# Nanobody variants against an HD domain-containing protein from Chloroflexota

Target sequence: MLNETANKQPSDGSEANQNNQTRANASVTLNGYRLVTVDDLKRDPEVTAILQATNATMKQLGYTEHGQRHAGLVGNIAQNVLEHLGYDQRTYQLANIAGYLHDIGNVIHRQNHALSGALMAWEILKRMNMAPQECVLVMNAIGNHEEERGTATNAVSAAVIIADKADVHRSRVQNPRMEDFDIHDRVNYAAKRSFVRVRPEEKIIALELEIDTYYAAVIEYFEIFLSRMTMMRQACEFLGCKYQLIINDTQFA

Starting nanobody, numbered sequentially like the target: QVKLQQSGGGLVQPGGSLRLSCAASESISNKNLMGWYRQAPGNQRELVATITSWGIAYYADSVKGRFTISRDNAKNTVYLQMNNLEPGDTAVYYCNLLIARGDDRNERYWGQGTQVTVSS

The two are predicted to dock like this:
């Protein structure tokens, strides 16, 4: 017998959204709370509007891309890190959610965006009927991801930091004129591949980069991403792993 | 205001060794690079080696295998051990400190320079 997944017809005879209602109800399995997924967030028009506005704001201010591509990639990498390290399914699903939402506070202001984003995530996830303990975990991970003030506080938090600090890639460049590139534009444009590889048996998390040295020297990556490298290493250590940095097949850490 | 005080250098025959030192005037956060650049007459200043506060070193191809960079964080000091020196290593060597302050606000400081001369 179907409990909360049973189909119901609208009272006026329309076929409106009965499948959507049934699918939403099928996700309720946590003591009356909903098991919210990153796919629920990707389909949510409020979250979509926030991420689009976030990227438009960051582009206007001259920052790299902060839209749905970056959000999705950070979520997926955060999930993959914890999954390969043997964490349970719900924990790495929460890392995906936290990664997807981590930068939404930039819609308000770049400064303190981790803290404002954490509060916004609380409101969004509460609206979706996520369990309070899960909301707090996501809120904590978002609030602690910022380079100046953040630190890993748990596994989800560490995974978000690792994933976020790994995203250097040419698709992040929003400046349309190459002659106007600053050093951040050139380094991101030079990055043809960025990949986080987890080797759980060896307790290693490696960042693998392919840098086209026509556009940026490897040393320029070190100089502008020094804070990222430090924070990423600390998050890897929190997970009991060694951080490795591999650029153009040369291991630097 | 961070100041960098260099020591070492001098004249050495080809195949010889020298050690350069550079001390920062104050304690620095753990988000920094310390290292060495060099400049020969008529040339642009070029990177020699740099190292993070936690031990990741980067070397120019021309010195890889011959030079070793290290640091003592308790003394805020970076060292460059230069072995198997060649006449092409002749230059003024400048200590460099790059401090990450967040918000893409990096600060760069330079030492006074020290002459290294490799000649027979």
């Amino acid at each position: 017998m179907l409990n909360e997944t049973a189909n119901k017809q609208p009272s006026d005879g329309s076929e409106a959204n009965q499948n959507n209602q049934t699918r939403a109800n099928a996700s309720v399995t946590l003591n009356g709370y909903r098991l919210v997924t990153v796919d629920d967030l990707k389909r949510d028009p409020e979250v979509t509007a926030i991420l689009q506005a976030t990227n438009a704001t960051m582009k206007q201010l001259g920052y790299t891309e902060h839209g749905q591509r970056h959000a999705g990639l950070v979520g997926n990498i955060a999930q993959n890190v914890l999954e390969h390290l043997g964490y349970d399914q719900r924990t790495y699903q929460l890392a995906n959610i936290a990664g997807y939402l981590h930068d939404i506070g930039n819609v308000i202001h770049r400064q303190n965006h981790a803290l404002s984003g954490a509060l916004m995530a609380w409101e969004i996830l509460k609206r979706m009927n996520m369990a309070p303990q899960e909301c707090v975990l996501v809120m904590n991970a978002i609030g602690n991801h910022e380079e100046e003030r953040g630190t890993a506080t748990n596994a989800v938090s560490a995974a978000v930091i690792i994933a976020d600090k790994a995203d250097v890639h040419r698709s992040r460049v929003q400046n349309p004129r190459m002659e106007d590139f600053d050093i951040h534009d050139r380094v991101n444009y030079a990055a043809k591949r960025s990949f986080v590889r987890v080797r759980p048996e060896e307790k290693i998390i490696a960042l693998e980069l392919e840098i086209d040295t026509y556009y940026a020297a490897v040393i320029e990556y070190f100089e502008i991403f020094l804070s990222r490298m430090t924070m990423m290493r600390q998050a890897c250590e929190f997970l009991g792993c060694k951080y490795q940095l591999i650029i153009n097949d040369t291991q630097f850490a | 205001q961070v100041k960098l005080q260099q020591s070492g250098g001098g004249l050495v025959q080809p195949g010889g060794s020298l050690r350069l030192s550079c001390a920062a005037s104050e304690s620095i956060s753990n988000k920094n690079l310390m290292g060495w650049y060099r400049q020969a007459p008529g040339n642009q200043r070029e990177l020699v080696a740099t190292i993070t506060s936690w031990g990741i070193a980067y070397y120019a191809d021309s010195v890889k295998g011959r030079f070793t960079i290290s640091r003592d964080n308790a003394k805020n000091t970076v060292y460059l051990q230069m072995n198997n020196l060649e006449p092409g290593d002749t230059a003024v060597y400048y200590c460099n400190l790059l401090i990450a302050r967040g918000d893409d606000r990096n600060e760069r400081y330079w030492g006074q320079g020290t002459q290294v001369t490799v000649s027979s």

All structures and binding effects described here are computed, not measured.

## Tyr58Leu

In the starting nanobody, the first template, CDR2 residue Tyr58 rests against target Val218, Ile219 and Phe252. Predicted binding is improved, and the mutant becomes the template. Leucine keeps these partners and adds Phe222, suggesting that it fits this hydrophobic patch better than a flat ring.

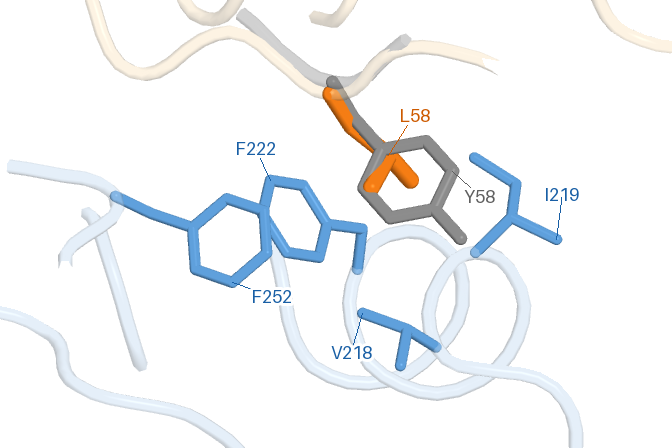
Tyr58Leu beside Val218, Ile219, Phe222 and Phe252, with the old side chain gray, the new one orange and target residues blue. Each close-up shows one of several predicted models, with close polar atoms joined by dashes; the discussion ignores those that don't recur across predictions.

## Ile56Arg + Leu98Ile

CDR2 Ile56 contacts target Phe222, Tyr243, Leu245, Phe252 and Ala253, while CDR3 Leu98 lies against Glu223. The predicted effect is strongly negative. No reliable binding geometry emerges. A charge among nonpolar residues is a plausible cause, although Leu98Ile may contribute.

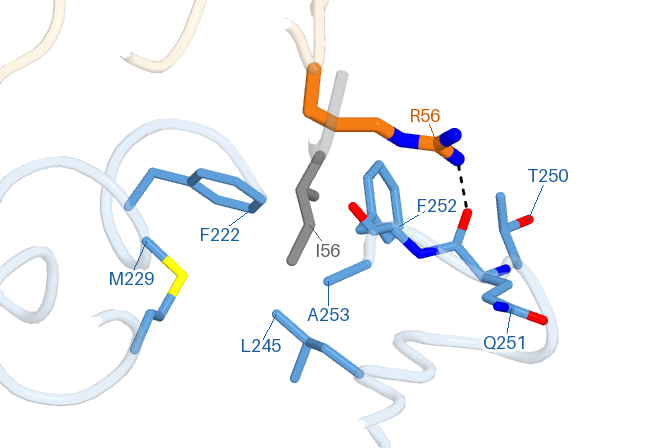
Ile56Arg near target Phe222, Leu245, Phe252 and Ala253.

## Lys31His + Asn32Trp + Arg108Ala

In CDR1, Lys31 hydrogen-bonds to the target's Glu147 backbone and contacts Ser227 and Thr230, while Asn32 grazes Leu226. CDR3 Arg108 forms a salt bridge with target Glu223.

The combination is expected to hurt. His31 keeps Thr230 and bonds to Gln234, but Trp32 adds nothing and the salt bridge disappears. Binder Asp103 and Asp104 gain backbone hydrogen bonds to target Glu147, with Asp104 giving up His184 and approaching a like charge. Poorer electrostatics may explain the decline.

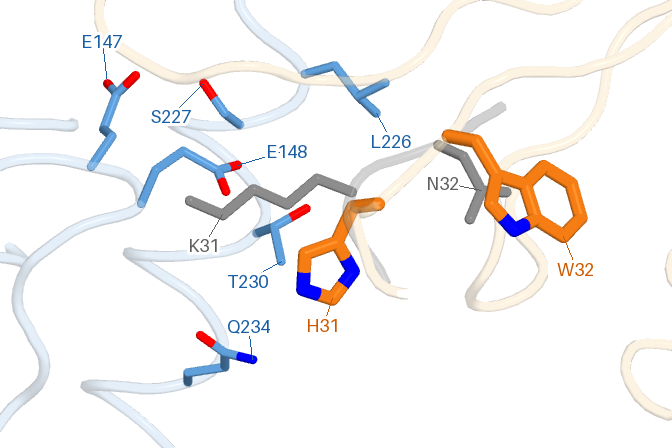
Lys31His and Asn32Trp near target Glu147, Leu226, Thr230 and Gln234.

## Leu33Gly + Leu58Met + Asp103Lys

CDR1 Leu33 touches target Phe222, Glu223 and Leu226, Leu58 fills its hydrophobic patch, and CDR3 Asp103 pairs with target Arg110. This mutant is far inferior by the score. Its placement is uncertain, so lost packing at position 33 and charge repulsion at 103 are only candidate explanations.

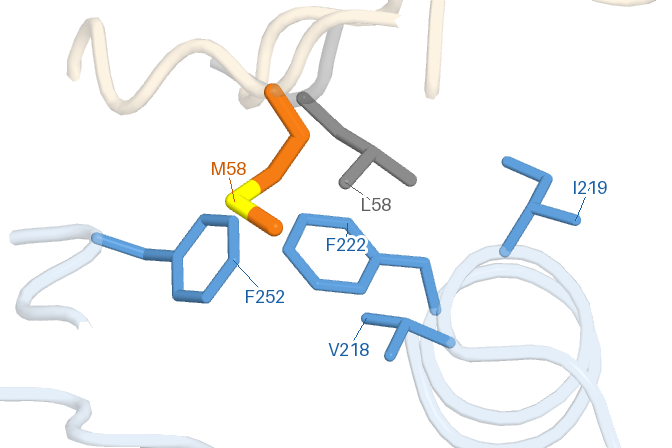
Leu58Met, overlaid on the template's pose, with target Val218, Ile219, Phe222 and Phe252.

## Ala57Thr + Asp103Glu

CDR2 Ala57 only brushes target Phe252, and Asp103 makes the salt bridge to Arg110. The predicted effect is positive, and both changes enter the template. Thr57 remains marginal and Glu103 keeps the bridge, so the contacts do not explain the gain.

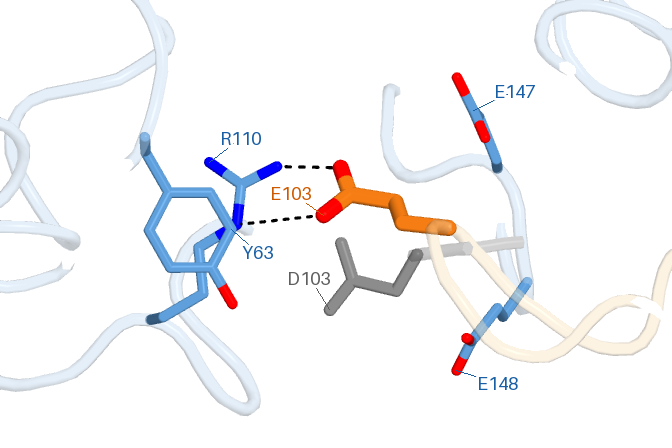
Asp103Glu near target Arg110, Glu147 and Glu148.

## Ala100Asp + Asn106Arg

In CDR3, Ala100 sits against target Leu226 and Asn106 hydrogen-bonds to the Glu223 backbone. Predicted binding is essentially unchanged, so the template stays. Asp100 bonds to the side chain and backbone of Ser227, while Arg106 keeps Glu223 and adds packing and a backbone bond with Ile224. The cost of stripping water from charged groups may offset these additions.

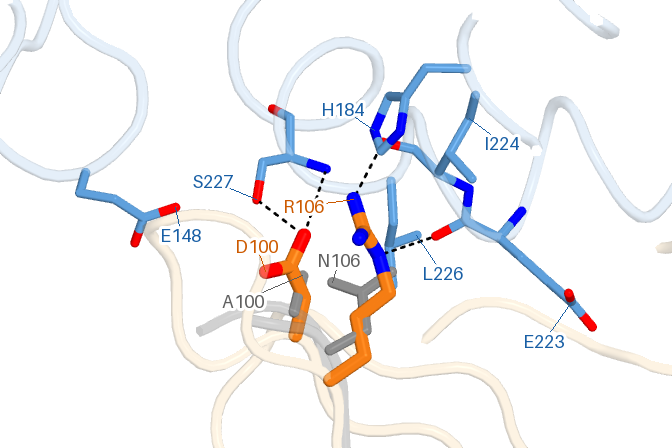
Ala100Asp and Asn106Arg with target Glu223, Ile224, Leu226 and Ser227.

## Thr52Ile + Ala100Asp

CDR2 Thr52 makes only glancing contact with target Leu226, which Ala100 also touches. Together the changes are expected to help, and both are carried forward.

Ile52 meets Phe222, Leu226 and Met229, and Asp100 again bonds to Ser227. Binder Leu33 loses Leu226, but Thr50 reaches target Ile219, and Trp54 gains Tyr243 and a hydrogen bond to Thr230. Fuller hydrophobic packing is a likely reason, though neither change is tested alone.

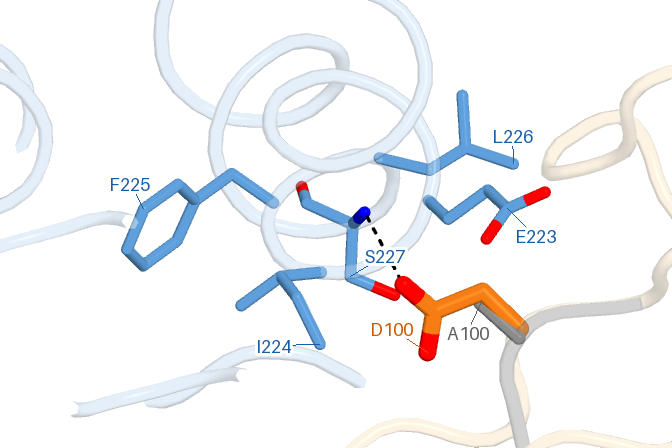
Ala100Asp beside target Leu226 and Ser227.

## Asn32Glu + Thr50Leu + Leu98Asp

Binder Asn32 skims target Leu226, CDR2 Thr50 contacts Ile219, and Leu98 lies against Glu223. Predicted binding is sharply reduced. The complex cannot be modelled with confidence. Asp98 might repel Glu223, and Leu50 might crowd Ile219.

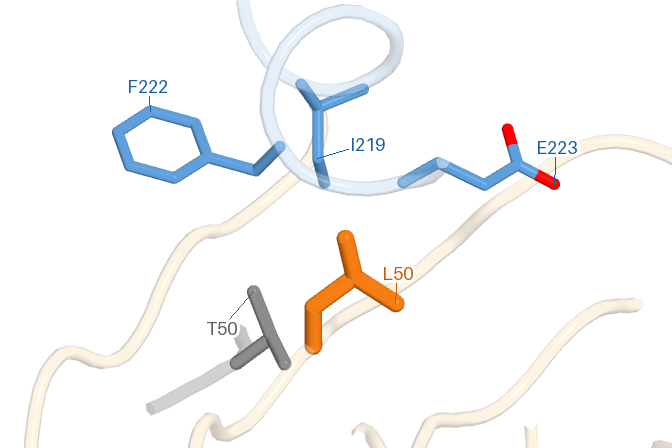
Thr50Leu near target Ile219, Phe222 and Glu223.

## Thr57Tyr + Gly102Val

Thr57 lightly touches target Phe252, as CDR3 Gly102 does Glu148. By the score, the mutant is inferior. Val102 contacts Glu147 and Glu148, but Tyr57 finds no lasting partner. Binder Ile52 loses Leu226 and Met229, and Leu58 loses Val218, suggesting that added bulk at the edges disturbs the central packing.

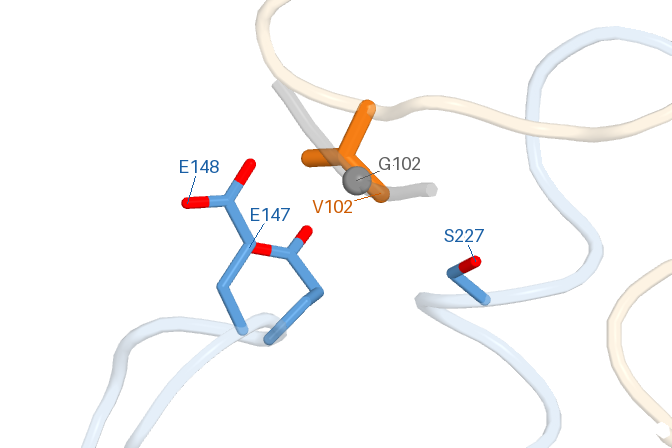
Gly102Val near target Glu147 and Glu148.

## Trp54Phe + Ile56Phe + Gly102Ser

CDR2 Trp54 covers target Met229, Thr230, Arg233 and Tyr243 and hydrogen-bonds to Thr230. Ile56 contacts Phe222, Phe252 and Ala253, and Gly102 grazes Glu148.

A large negative effect is predicted. Phe54 loses Tyr243 and, lacking the indole nitrogen, the hydrogen bond. Phe56 trades Phe222 for Met229, Tyr243 and Leu245, Ser102 stays peripheral, and binder Leu33 regains Leu226. Shape and polar pairing may matter more here than extra hydrophobic contact.

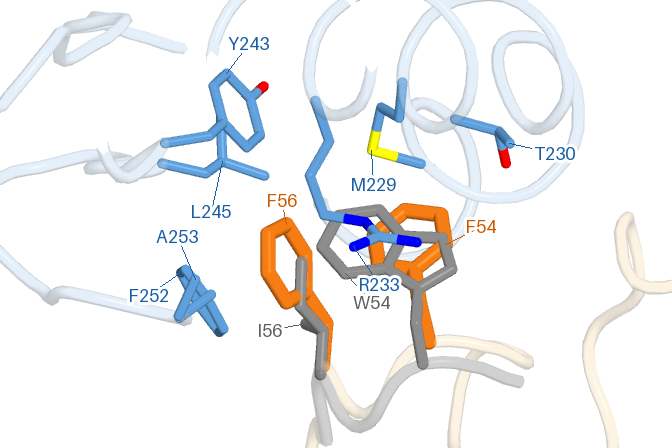
Trp54Phe and Ile56Phe among target Met229, Thr230, Tyr243 and Phe252.

## Leu58Trp + Arg101Tyr

Leu58 nestles among target Val218, Ile219, Phe222 and Phe252, whereas CDR3 Arg101 hardly reaches Glu148. The pair is expected to hurt considerably. Trp58 retains only Ile219, Tyr101 has no stable partner, and binder Ile52 loses Met229. Tryptophan is probably too large for the site, and new links from binder Asp100 to the Leu226 backbone and from Arg105 to Glu148 apparently cannot compensate.

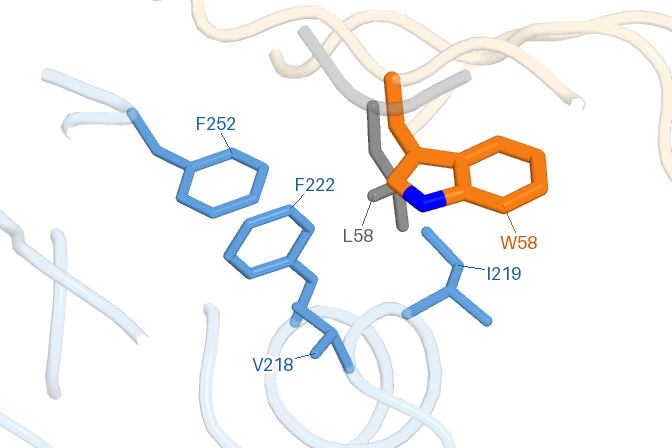
Leu58Trp with target Val218, Ile219, Phe222 and Phe252.

## Ile56Gln + Leu58Ile

Binder Ile56 and Leu58 both contact target Phe222 and Phe252. Predicted binding is greatly reduced. Gln56 bonds to the Phe252 backbone but leaves Phe222, while Ile58 loses Val218 and Phe252. Binder Ile52 also loses Met229, and Trp54 loses Tyr243 and its Thr230 bond. Added polarity, altered branching or both seem to loosen CDR2.

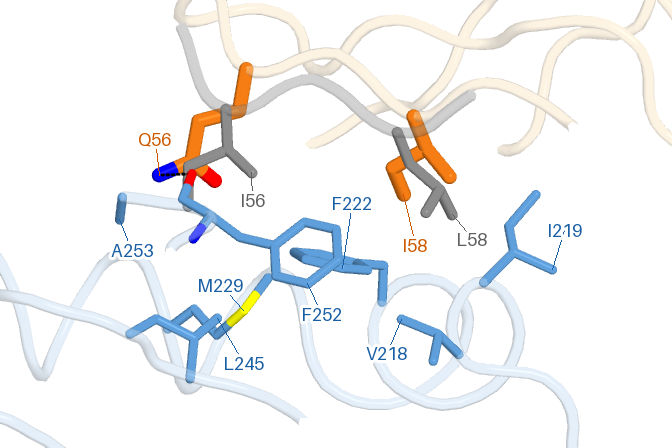
Ile56Gln and Leu58Ile near target Val218, Ile219, Phe222 and Phe252.

## Lys31Leu

In the current template, Lys31 leans on target Ser227. The predicted effect is about neutral, and the change is not kept. Leucine adds Thr230, apparently too modest a contact to matter alone.

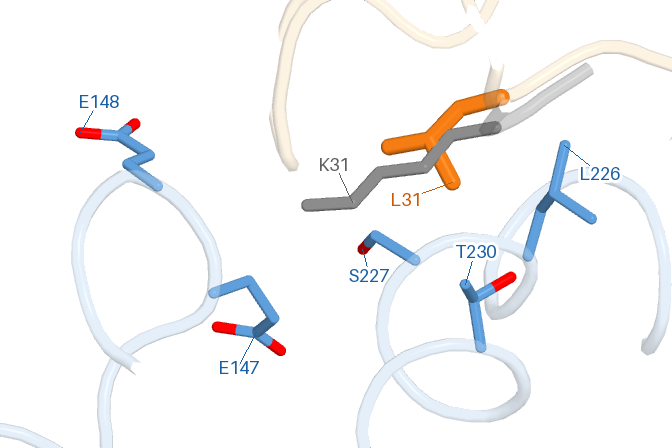
Lys31Leu beside target Ser227 and Thr230.

## Lys31Leu + Arg101Leu + Asn106Arg

Lys31 contacts target Ser227, Arg101 brushes Glu148, and Asn106 bonds to the Glu223 backbone. This mutant is superior by the score and becomes the template.

Leu31 adds Thr230 and Arg106 adds Ile224, as before, while Leu101 makes no persistent contact. Binder Glu103 gains a salt bridge to target Arg149, although Ile52 loses Met229 and Asp100 loses its bond to the Ser227 side chain. Since Lys31Leu alone is neutral, the gain probably requires at least one CDR3 change.

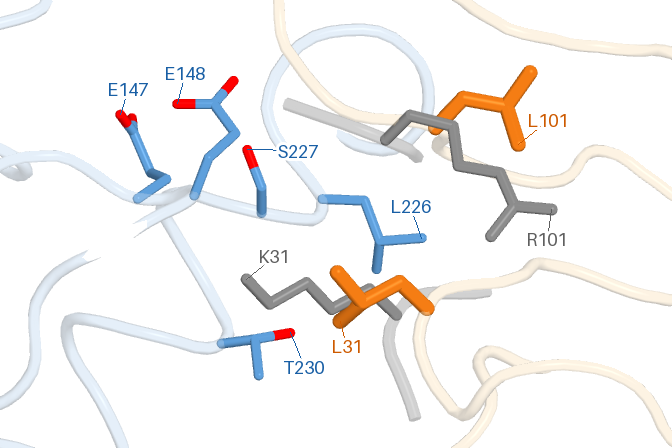
Lys31Leu and Arg101Leu near target Glu148, Ser227 and Thr230.

## Final design and target preferences

The best design combines Lys31Leu + Thr52Ile + Ala57Thr + Tyr58Leu + Ala100Asp + Arg101Leu + Asp103Glu + Asn106Arg. It is far superior to the start by the score, with a confidently modelled interface.

Final sequence: QVKLQQSGGGLVQPGGSLRLSCAASESISNLNLMGWYRQAPGNQRELVATIISWGITLYADSVKGRFTISRDNAKNTVYLQMNNLEPGDTAVYYCNLLIDLGEDRRERYWGQGTQVTVSS

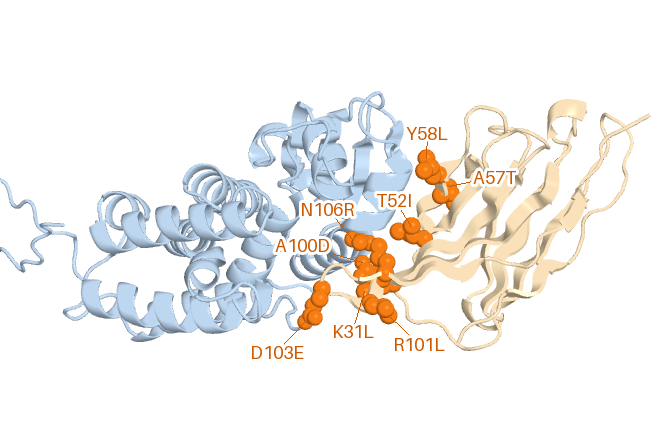
The final complex, with the target pale blue, the nanobody pale orange and changed side chains as orange spheres.

The predictions favor closely fitted aliphatic side chains on the target's hydrophobic surface around Val218, Ile219, Phe222, Leu226 and Phe252, supplied by binder Leu33, Leu47, Ile52, Ile56 and Leu58. Beside them, Trp54 offers a broad ring and a hydrogen bond to target Thr230.

Polar partners are favored around this core. Binder Tyr37 and Arg108 engage target Glu223, Arg106 and Asp100 bond to the helix backbone, Glu103 pairs with Arg149, and Asp104 bonds to His184.

The predictions disfavor aromatics at binder position 58. With less certainty, because the changes come in groups, they also argue against replacing Trp54 or Ile56, removing the Leu33 or Arg108 side chains, adding bulk at 57 and 102, and placing an acid at 98 or a base at 103.